# Mutating a nanobody against a bacterial SpoIIE family phosphatase

The target was a bacterial SpoIIE family protein phosphatase, or possibly one domain of it, and the binder was a 122-residue nanobody. All statements about binding here rest on predicted structures, with nothing measured experimentally.

Target sequence: PGYLPLAGETASGDAWAVARQRHTLTLLMVDGLGHGPEAAKAATAAVQAMAQQPSLRPAEQLAVCHQALRTTRGAALAVALLDPAAGLLHFAGVGNISACIIDHGPRRQLVSHNGIVGHNMRKVQEFTLPCAPGALIVMASDGISTQWDLDQYPGLAGCAPSVIAAVLLRDCARGRDDASVLVQRCPEAA

Starting nanobody: QVQLVESGGGLVQAGGSLRLSCAASGSIFSTGPSGWYRQAPGKQRELVAVITSSGSTKYADSVEGRSTISSDNAKNTVYLQLSSLKPEDTAVYYCNAFRFTYVGGEILEEYWGQGTQVTVSS

Modelled complex:
């Protein structure tokens, strides 16, 4: 994962967190609304809420974050729960954080609901998709262009997630706002 | 790797008290949530108490009012004080904690202890 604050800002408006449990992984990405300190306040509150309750399912995590962000300007938020033993990924998102699964073909987009966590968050449906061993889960804030294709980089899809994230940040950051990308490879099922 | 080791279990009569301890081999309790779970024979593991890194606590209904979870970061130890023990409190008690690491984002990693037996006789 990579992260660059804007010039002249005192704090970033994007953040991410990962909770590793014995059999599952939970991935969270947040993009705080507004700019400077107000966006950072929302992002920090979301990550802190996850850190205090790291074992929630995606829709539950969004609900908890919704309450935690009530005193902020709100945020876009995406949560993925990876269950390698079941070969599944569970996802819930609100706003414009992009998320996808890549597994030897066109990337499969994960669907977010419209809204603002902390303010106008409508019903959140949790989606479940197959997630095969070796598949990549990519989450990115709106500071990252969605026009990328890993197949344009020979060998990249097989590299460590940190290398993939660095390439996406280098080549696809829009350059005007905070940009964050989180890449996770689905581990082998036990 | 952090190891969690529970102690303080044993046989106690109904109405008695026990203090369970969970010692960690490294610093873990100051940055993430930790807590106690229990599992009676033939039943699923259930939450007993949790304490967050900010000191907030939550208790299962079955032990509310007769349990206290606390931490001592200097000793790398989390405690569960149980009082007014009942036979239905008989179970293996497990310590759980998340280790926090910051690497440009927050990573929390879950750890479990091996458990300590609590047996409450009538």
């Amino acid at each position: 994962p990579g992260y660059l604050p804007l010039a002249g800002e005192t704090a970033s408006g994007d953040a991410w967190a990962v909770a590793r449990q014995r059999h599952t992984l939970t991935l969270l990405m947040v993009d705080g609304l507004g700019h400077g300190p107000e966006a950072a306040k929302a992002a920090t509150a979301a990550v802190q809420a996850m850190a205090q309750q790291p074992s929630l399912r995606p829709a539950e995590q969004l609900a908890v974050c919704h309450q935690a962000l009530r005193t902020t300007r709100g945020a876009a938020l995406a949560v993925a729960l990876l269950d390698p033993a079941a070969g599944l990924l569970h996802f819930a998102g609100v706003g414009n954080i992009s998320a996808c699964i890549i597994d030897h073909g066109p990337r499969r987009q994960l669907v977010s609901h419209n809204g603002i966590v902390g303010h106008n968050m409508r019903k959140v449906q949790e989606f479940t998709l197959p997630c095969a061993p070796g598949a990549l889960i990519v989450m990115a804030s709106d500071g990252i262009s969605t026009q990328w294709d890993l197949d344009q980089y020979p060998g990249l899809a097989g590299c460590a997630p940190s290398v993939i994230a660095a390439v996406l940040l280098r080549d696809c950051a829009r350059g005007r706002d905070d940009a964050s990308v989180l890449v996770q490879r689905c581990p082998e099922a036990a | 790797q952090v190891q969690l080791v529970e102690s303080g279990g044993g046989l106690v009569q109904a109405g008695g008290s026990l203090r369970l301890s969970c010692a960690a081999s490294g610093s873990i309790f100051s940055t993430g949530p930790s807590g106690w779970y229990r599992q009676a024979p033939g039943k699923q593991r259930e939450l007993v108490a949790v304490i967050t890194s900010s000191g907030s606590t939550k208790y299962a209904d079955s032990v509310e009012g007769r349990s206290t979870i606390s931490s001592d970061n200097a000793k790398n130890t989390v405690y569960l004080q149980l009082s007014s023990l009942k036979p239905e409190d008989t179970a293996v008690y497990y310590c759980n904690a998340f280790r926090f690491t910051y690497v440009g984002g927050e990573i929390l990693e879950e750890y479990w202890g091996q458990g300590t037996q609590v047996t409450v006789s009538s």

Positions are numbered sequentially along each chain, without an antibody numbering scheme.

In the starting model, the nanobody's CDR3 loop lay along a target strand running from W16 to R20. Binder residues G104, E106, L108 and E110 hydrogen-bonded to this stretch through their backbones, much like an added strand in a sheet. The side chains of E106 and L108 also reached V47 and A51 on a neighboring target helix. From CDR2, T52 and S53 hydrogen-bonded to the target's Q52, while the binder's P33 and F98 rested against the target's P54.

Each candidate was built from the best design so far, called the baseline, and compared with it. All mutations were in the binder.

1. The first candidate combined S to G at position 53, L to Y at position 108 and E to F at position 110, and it underperformed badly in silico. No reliable pose emerged. Glycine lacks the hydroxyl that S53 offered the target's Q52, tyrosine is bulkier than the leucine that sat against target A19, A51 and P54, and phenylalanine cannot make glutamate's side-chain hydrogen bonds near target Q21 and R22. Any of these could have mattered.

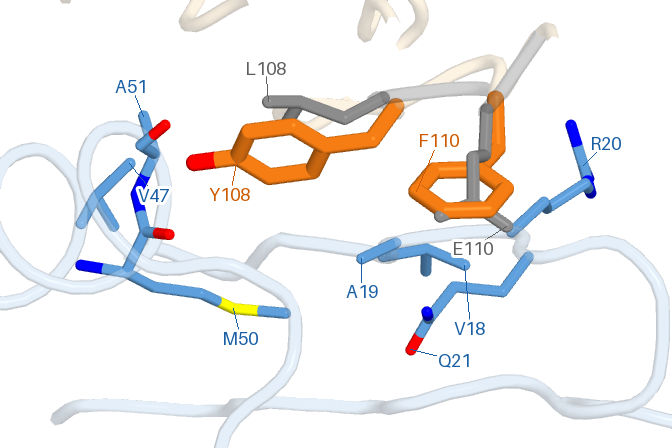
L to Y at 108 and E to F at 110, overlaid on the earlier pose near target V18 to Q21 and A51, with old side chains gray, new ones orange and target residues blue. In every panel, a dashed line is a polar contact in that particular model; the text goes by what most predictions agree on, which may be fewer bonds.

2. S to E at position 53 was computed to be strongly unfavorable. Serine had hydrogen-bonded to the target's Q52, whereas the glutamate version could not be placed with confidence. A long, charged side chain may fit poorly at this close polar contact.

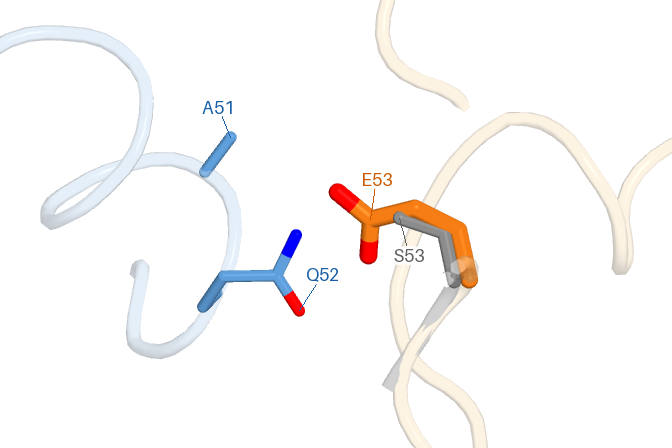
S to E at 53, overlaid on the earlier pose beside target A51 and Q52.

3. Next came T to F at position 52, G to P at position 105 and L to P at position 108, which together fell far below the baseline in silico. The binding mode became uncertain. Proline has no backbone NH, so at 108 it would disrupt the pairing with target V18 and R20. Still, the lost hydroxyl beside target Q52 or the stiffening at 105 could also have been responsible.

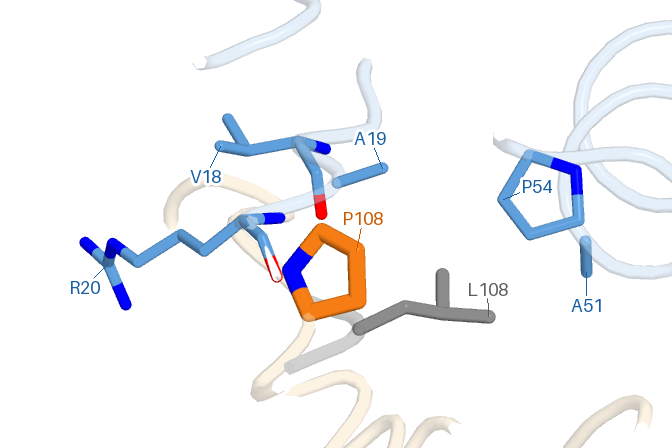
L to P at 108, overlaid on the earlier pose near target V18, A19, R20, A51 and P54.

4. A candidate with E to Y at position 106, I to E at position 107 and E to Q at position 110 was computed to be highly unfavorable. It had no dependable pose. It put a large ring where E106 had met target A17 and V47, a charge where I107 had leaned on target W16, and a neutral amide beside target Q21. Their separate effects were unknown.

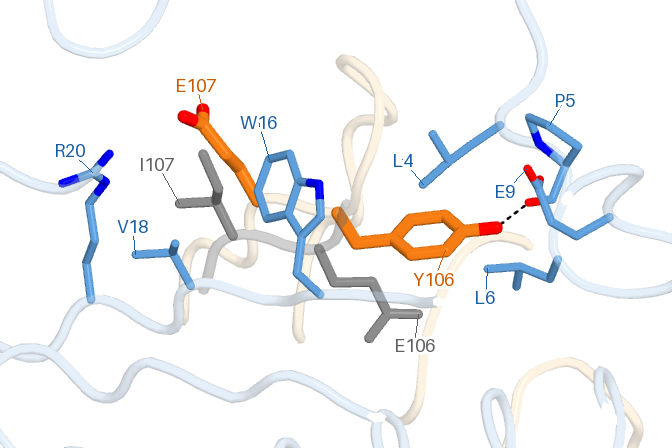
E to Y at 106 and I to E at 107, with target residues including W16, V18 and R20.

5. G to N at position 105 underperformed by a wide margin in silico. Glycine had only grazed the target's W16, yet replacing it left no convincing complex. Contacts did not explain this, but glycine can adopt backbone angles that other residues resist, and the loop may have needed that freedom.

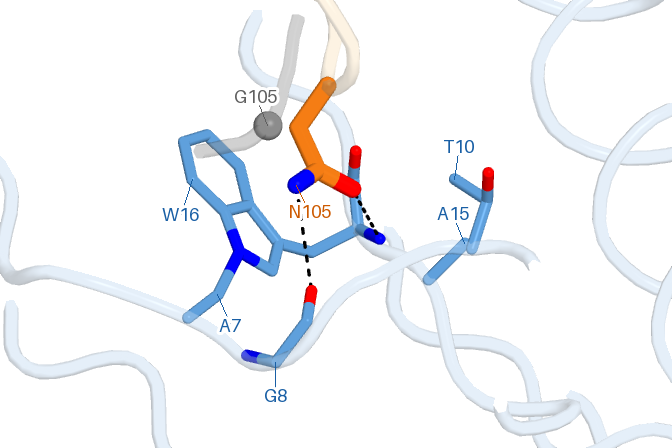
G to N at 105, near target A7, G8, T10, A15 and W16.

6. V to S at position 103 was computed to be strongly favorable and became the baseline. Both residues merely brushed the target's W16, so direct contacts offered no explanation. A polar residue may have suited this part of the loop better than a hydrophobic, branched one.

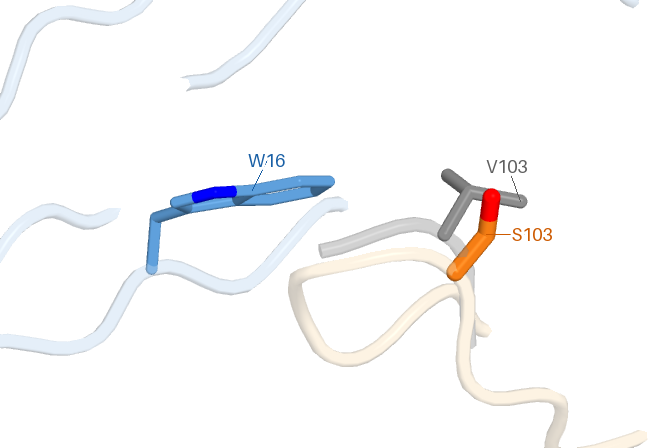
V to S at 103, with target W16.

7. With T to R at position 52, the design underperformed heavily in silico. Threonine made only light contact with the target's Q52 in the new baseline, and arginine left the pose unresolved. Both this and the earlier phenylalanine candidate were consistent with limited room here.

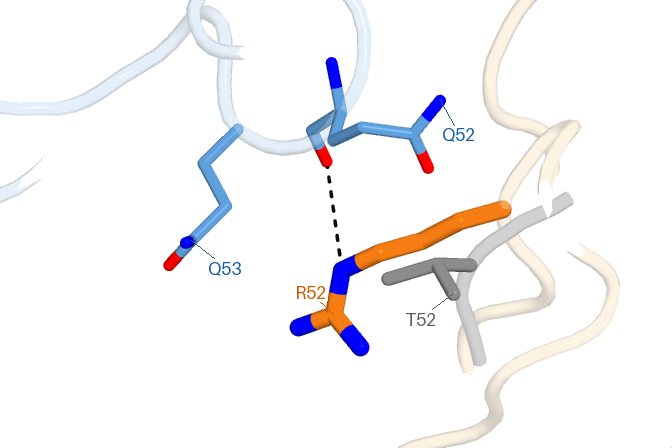
T to R at 52, beside target Q52 and Q53.

8. L to F at position 108 was computed to be unfavorable. Phenylalanine kept the backbone bonds to target V18 and R20 and the packing against A19 and A51. Elsewhere, the binder's T52 gained contact with target Q52, while its E106 lost contact with target A17. The ring seemed to fit only at the cost of shifting its neighbors.

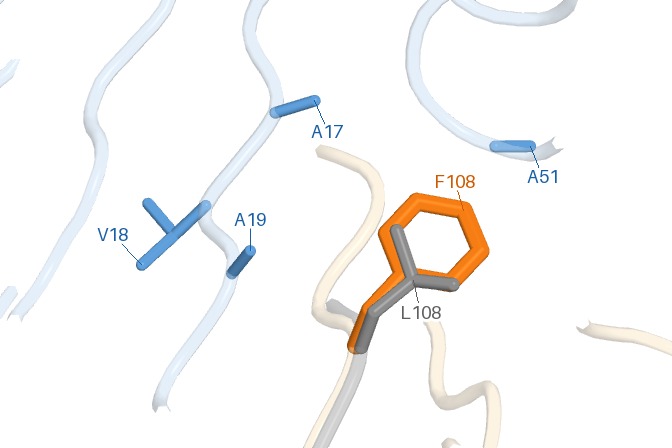
L to F at 108, among target A17, V18, A19 and A51.

9. P to L at position 33, in CDR1, left the design far behind the baseline in silico. Proline had nestled against the target's P54, and no trustworthy pose remained without it. Its compact shape or its restraint on the backbone may have mattered more than hydrophobicity alone.

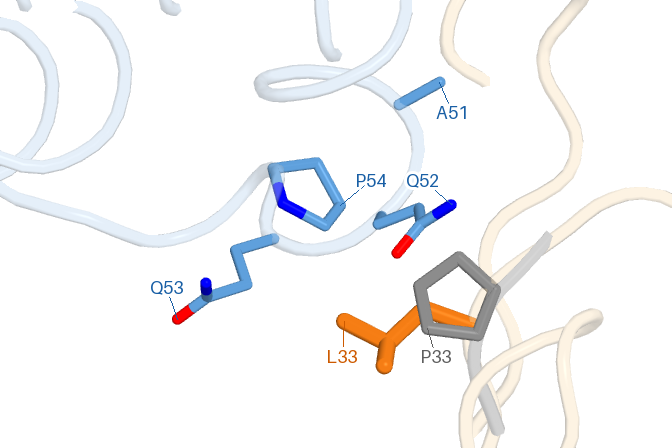
P to L at 33, overlaid on the earlier pose next to target A51 through P54.

10. E to V at position 106 outperformed the baseline in silico and was carried forward alongside S103. The backbone still paired with target W16 and V18, and the side chain still met A17 and V47. With the same contacts, the likely advantage was chemical: valine favors strands and suits a nonpolar patch, where partly burying a charge is costly.

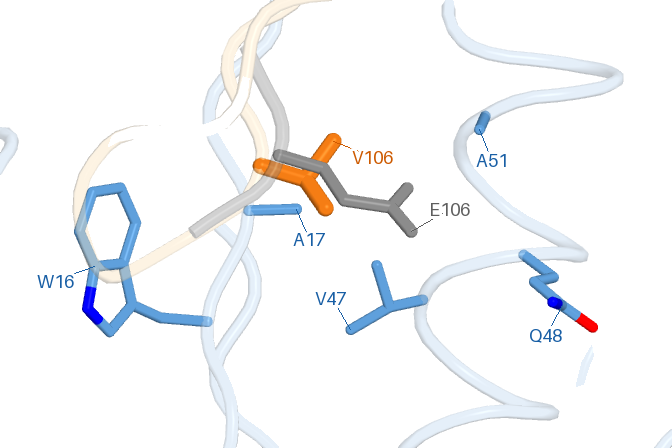
E to V at 106, with target W16, A17, V47, Q48 and A51.

11. Together, P to S at position 33, G to Y at position 105 and L to T at position 108 were computed to be very unfavorable. The model gave no credible placement. The candidate removed the proline lying against target Q52 and P54, the flexible glycine, and the leucine covering target A19 and A51, so no single cause could be assigned.

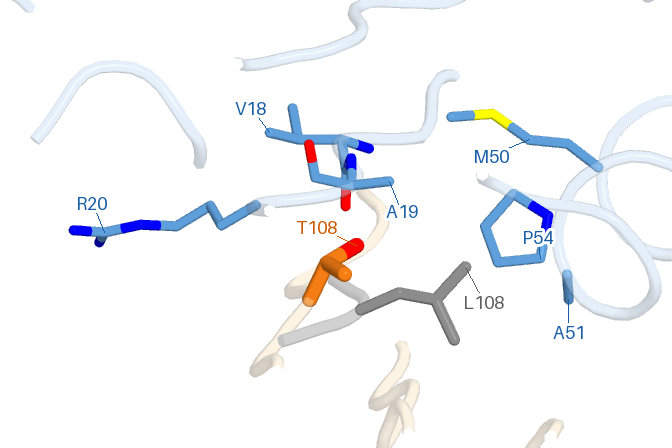
L to T at 108, overlaid on the earlier pose near target V18 to R20, A51 and P54.

12. S to T at position 53 performed about level with the baseline in silico and was not kept. Serine had hydrogen-bonded to the target's Q52 through both backbone and side chain, whereas threonine only skimmed it. The unchanged outcome suggested that those bonds were not essential in themselves.

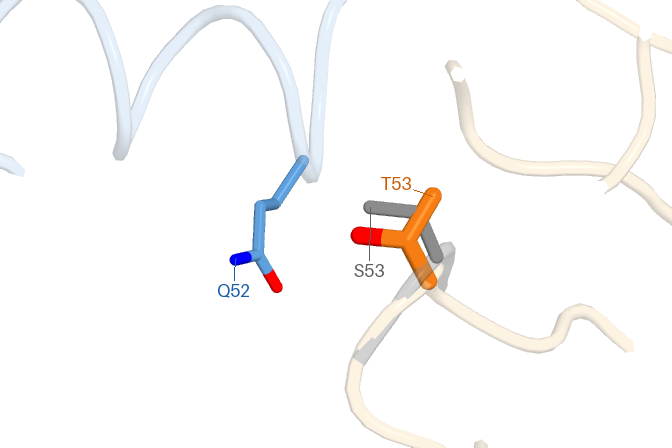
S to T at 53, beside target Q52.

13. The combination of S to T at position 53, S to D at position 54 and F to Q at position 100 was computed to be favorable, and all three entered the baseline. This time T53 retained the hydrogen bonds to target Q52. D54 had no consistent target contact, and Q100 only grazed target A51, which phenylalanine had packed against. The contacts did not account for the gain. Threonine alone had been neutral, which pointed to the other mutations or to the combination.

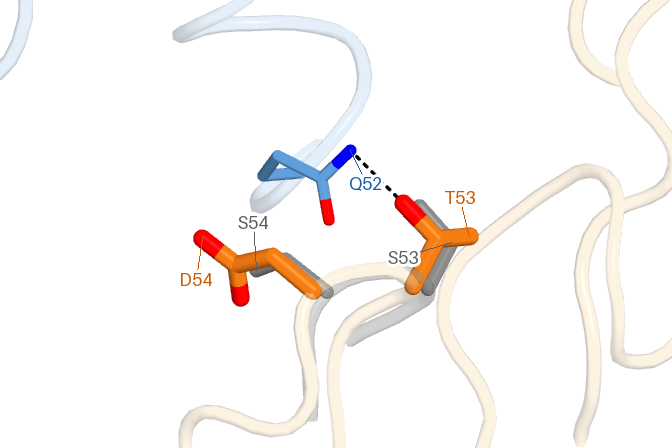
S to T at 53 and S to D at 54, with target Q52.

14. S to R at position 103 made no appreciable difference in silico, so serine stayed. Arginine made only glancing contact with target L6 and W16. That such different polar residues fared alike suggested the earlier gain came from replacing valine more than from serine's small size.

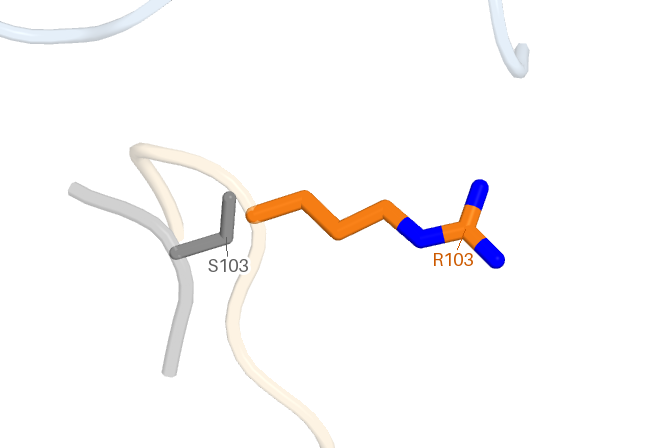
S to R at 103, with no target residue near enough to be drawn.

15. G to S at position 104, L to E at position 108 and E to A at position 110 jointly underperformed the baseline severely in silico. The pose was again uncertain. The candidate constrained a glycine bonded to target W16, brought a charge to target A19 and A51, and removed the carboxylate near target Q21 and R22. Each was a plausible contributor.

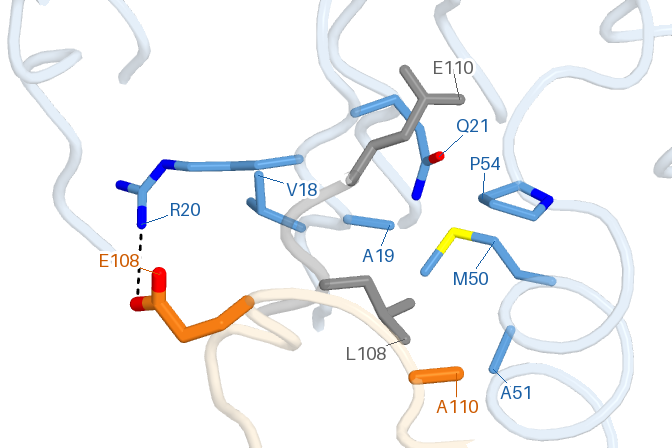
L to E at 108 and E to A at 110, near target V18 to Q21, A51 and P54.

The best design overall was candidate 13, which carried T53, D54, Q100, S103 and V106. It far outperformed the start in silico, and its interface was predicted with confidence.

Final nanobody: QVQLVESGGGLVQAGGSLRLSCAASGSIFSTGPSGWYRQAPGKQRELVAVITTDGSTKYADSVEGRSTISSDNAKNTVYLQLSSLKPEDTAVYYCNAFRQTYSGGVILEEYWGQGTQVTVSS

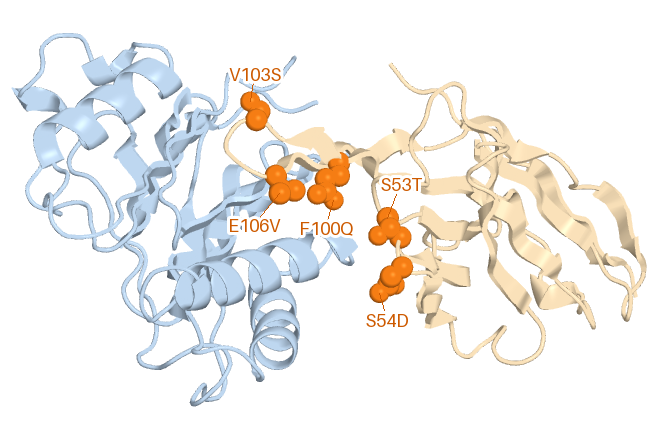
The final complex, with the target pale blue, the binder pale orange and the side chains that differ from the start as orange spheres.

For this target, the predictions favored a CDR3 that pairs with the W16 to R20 strand through the backbone at binder positions 104, 106, 108 and 110. Valine was preferred over glutamate at 106, against target A17 and V47, and leucine over phenylalanine at 108, against A19 and A51. The final model also had I107 on target W16, F98 on target Q21 and P54, E109 in a salt bridge with target R20, and E110 hydrogen-bonded to target Q21 and R22, though none of these was tested alone. The binder's R45 sat near the like-charged target R22, an untested possible liability.

Around that core, the predictions favored a polar residue at 103, glycine at 105, proline at 33, and small hydroxyl-bearing residues at 52 and 53 facing target Q52. They argued against long, charged side chains at 52 and 53, extra bulk at 108, and replacing the binder's G105 or P33.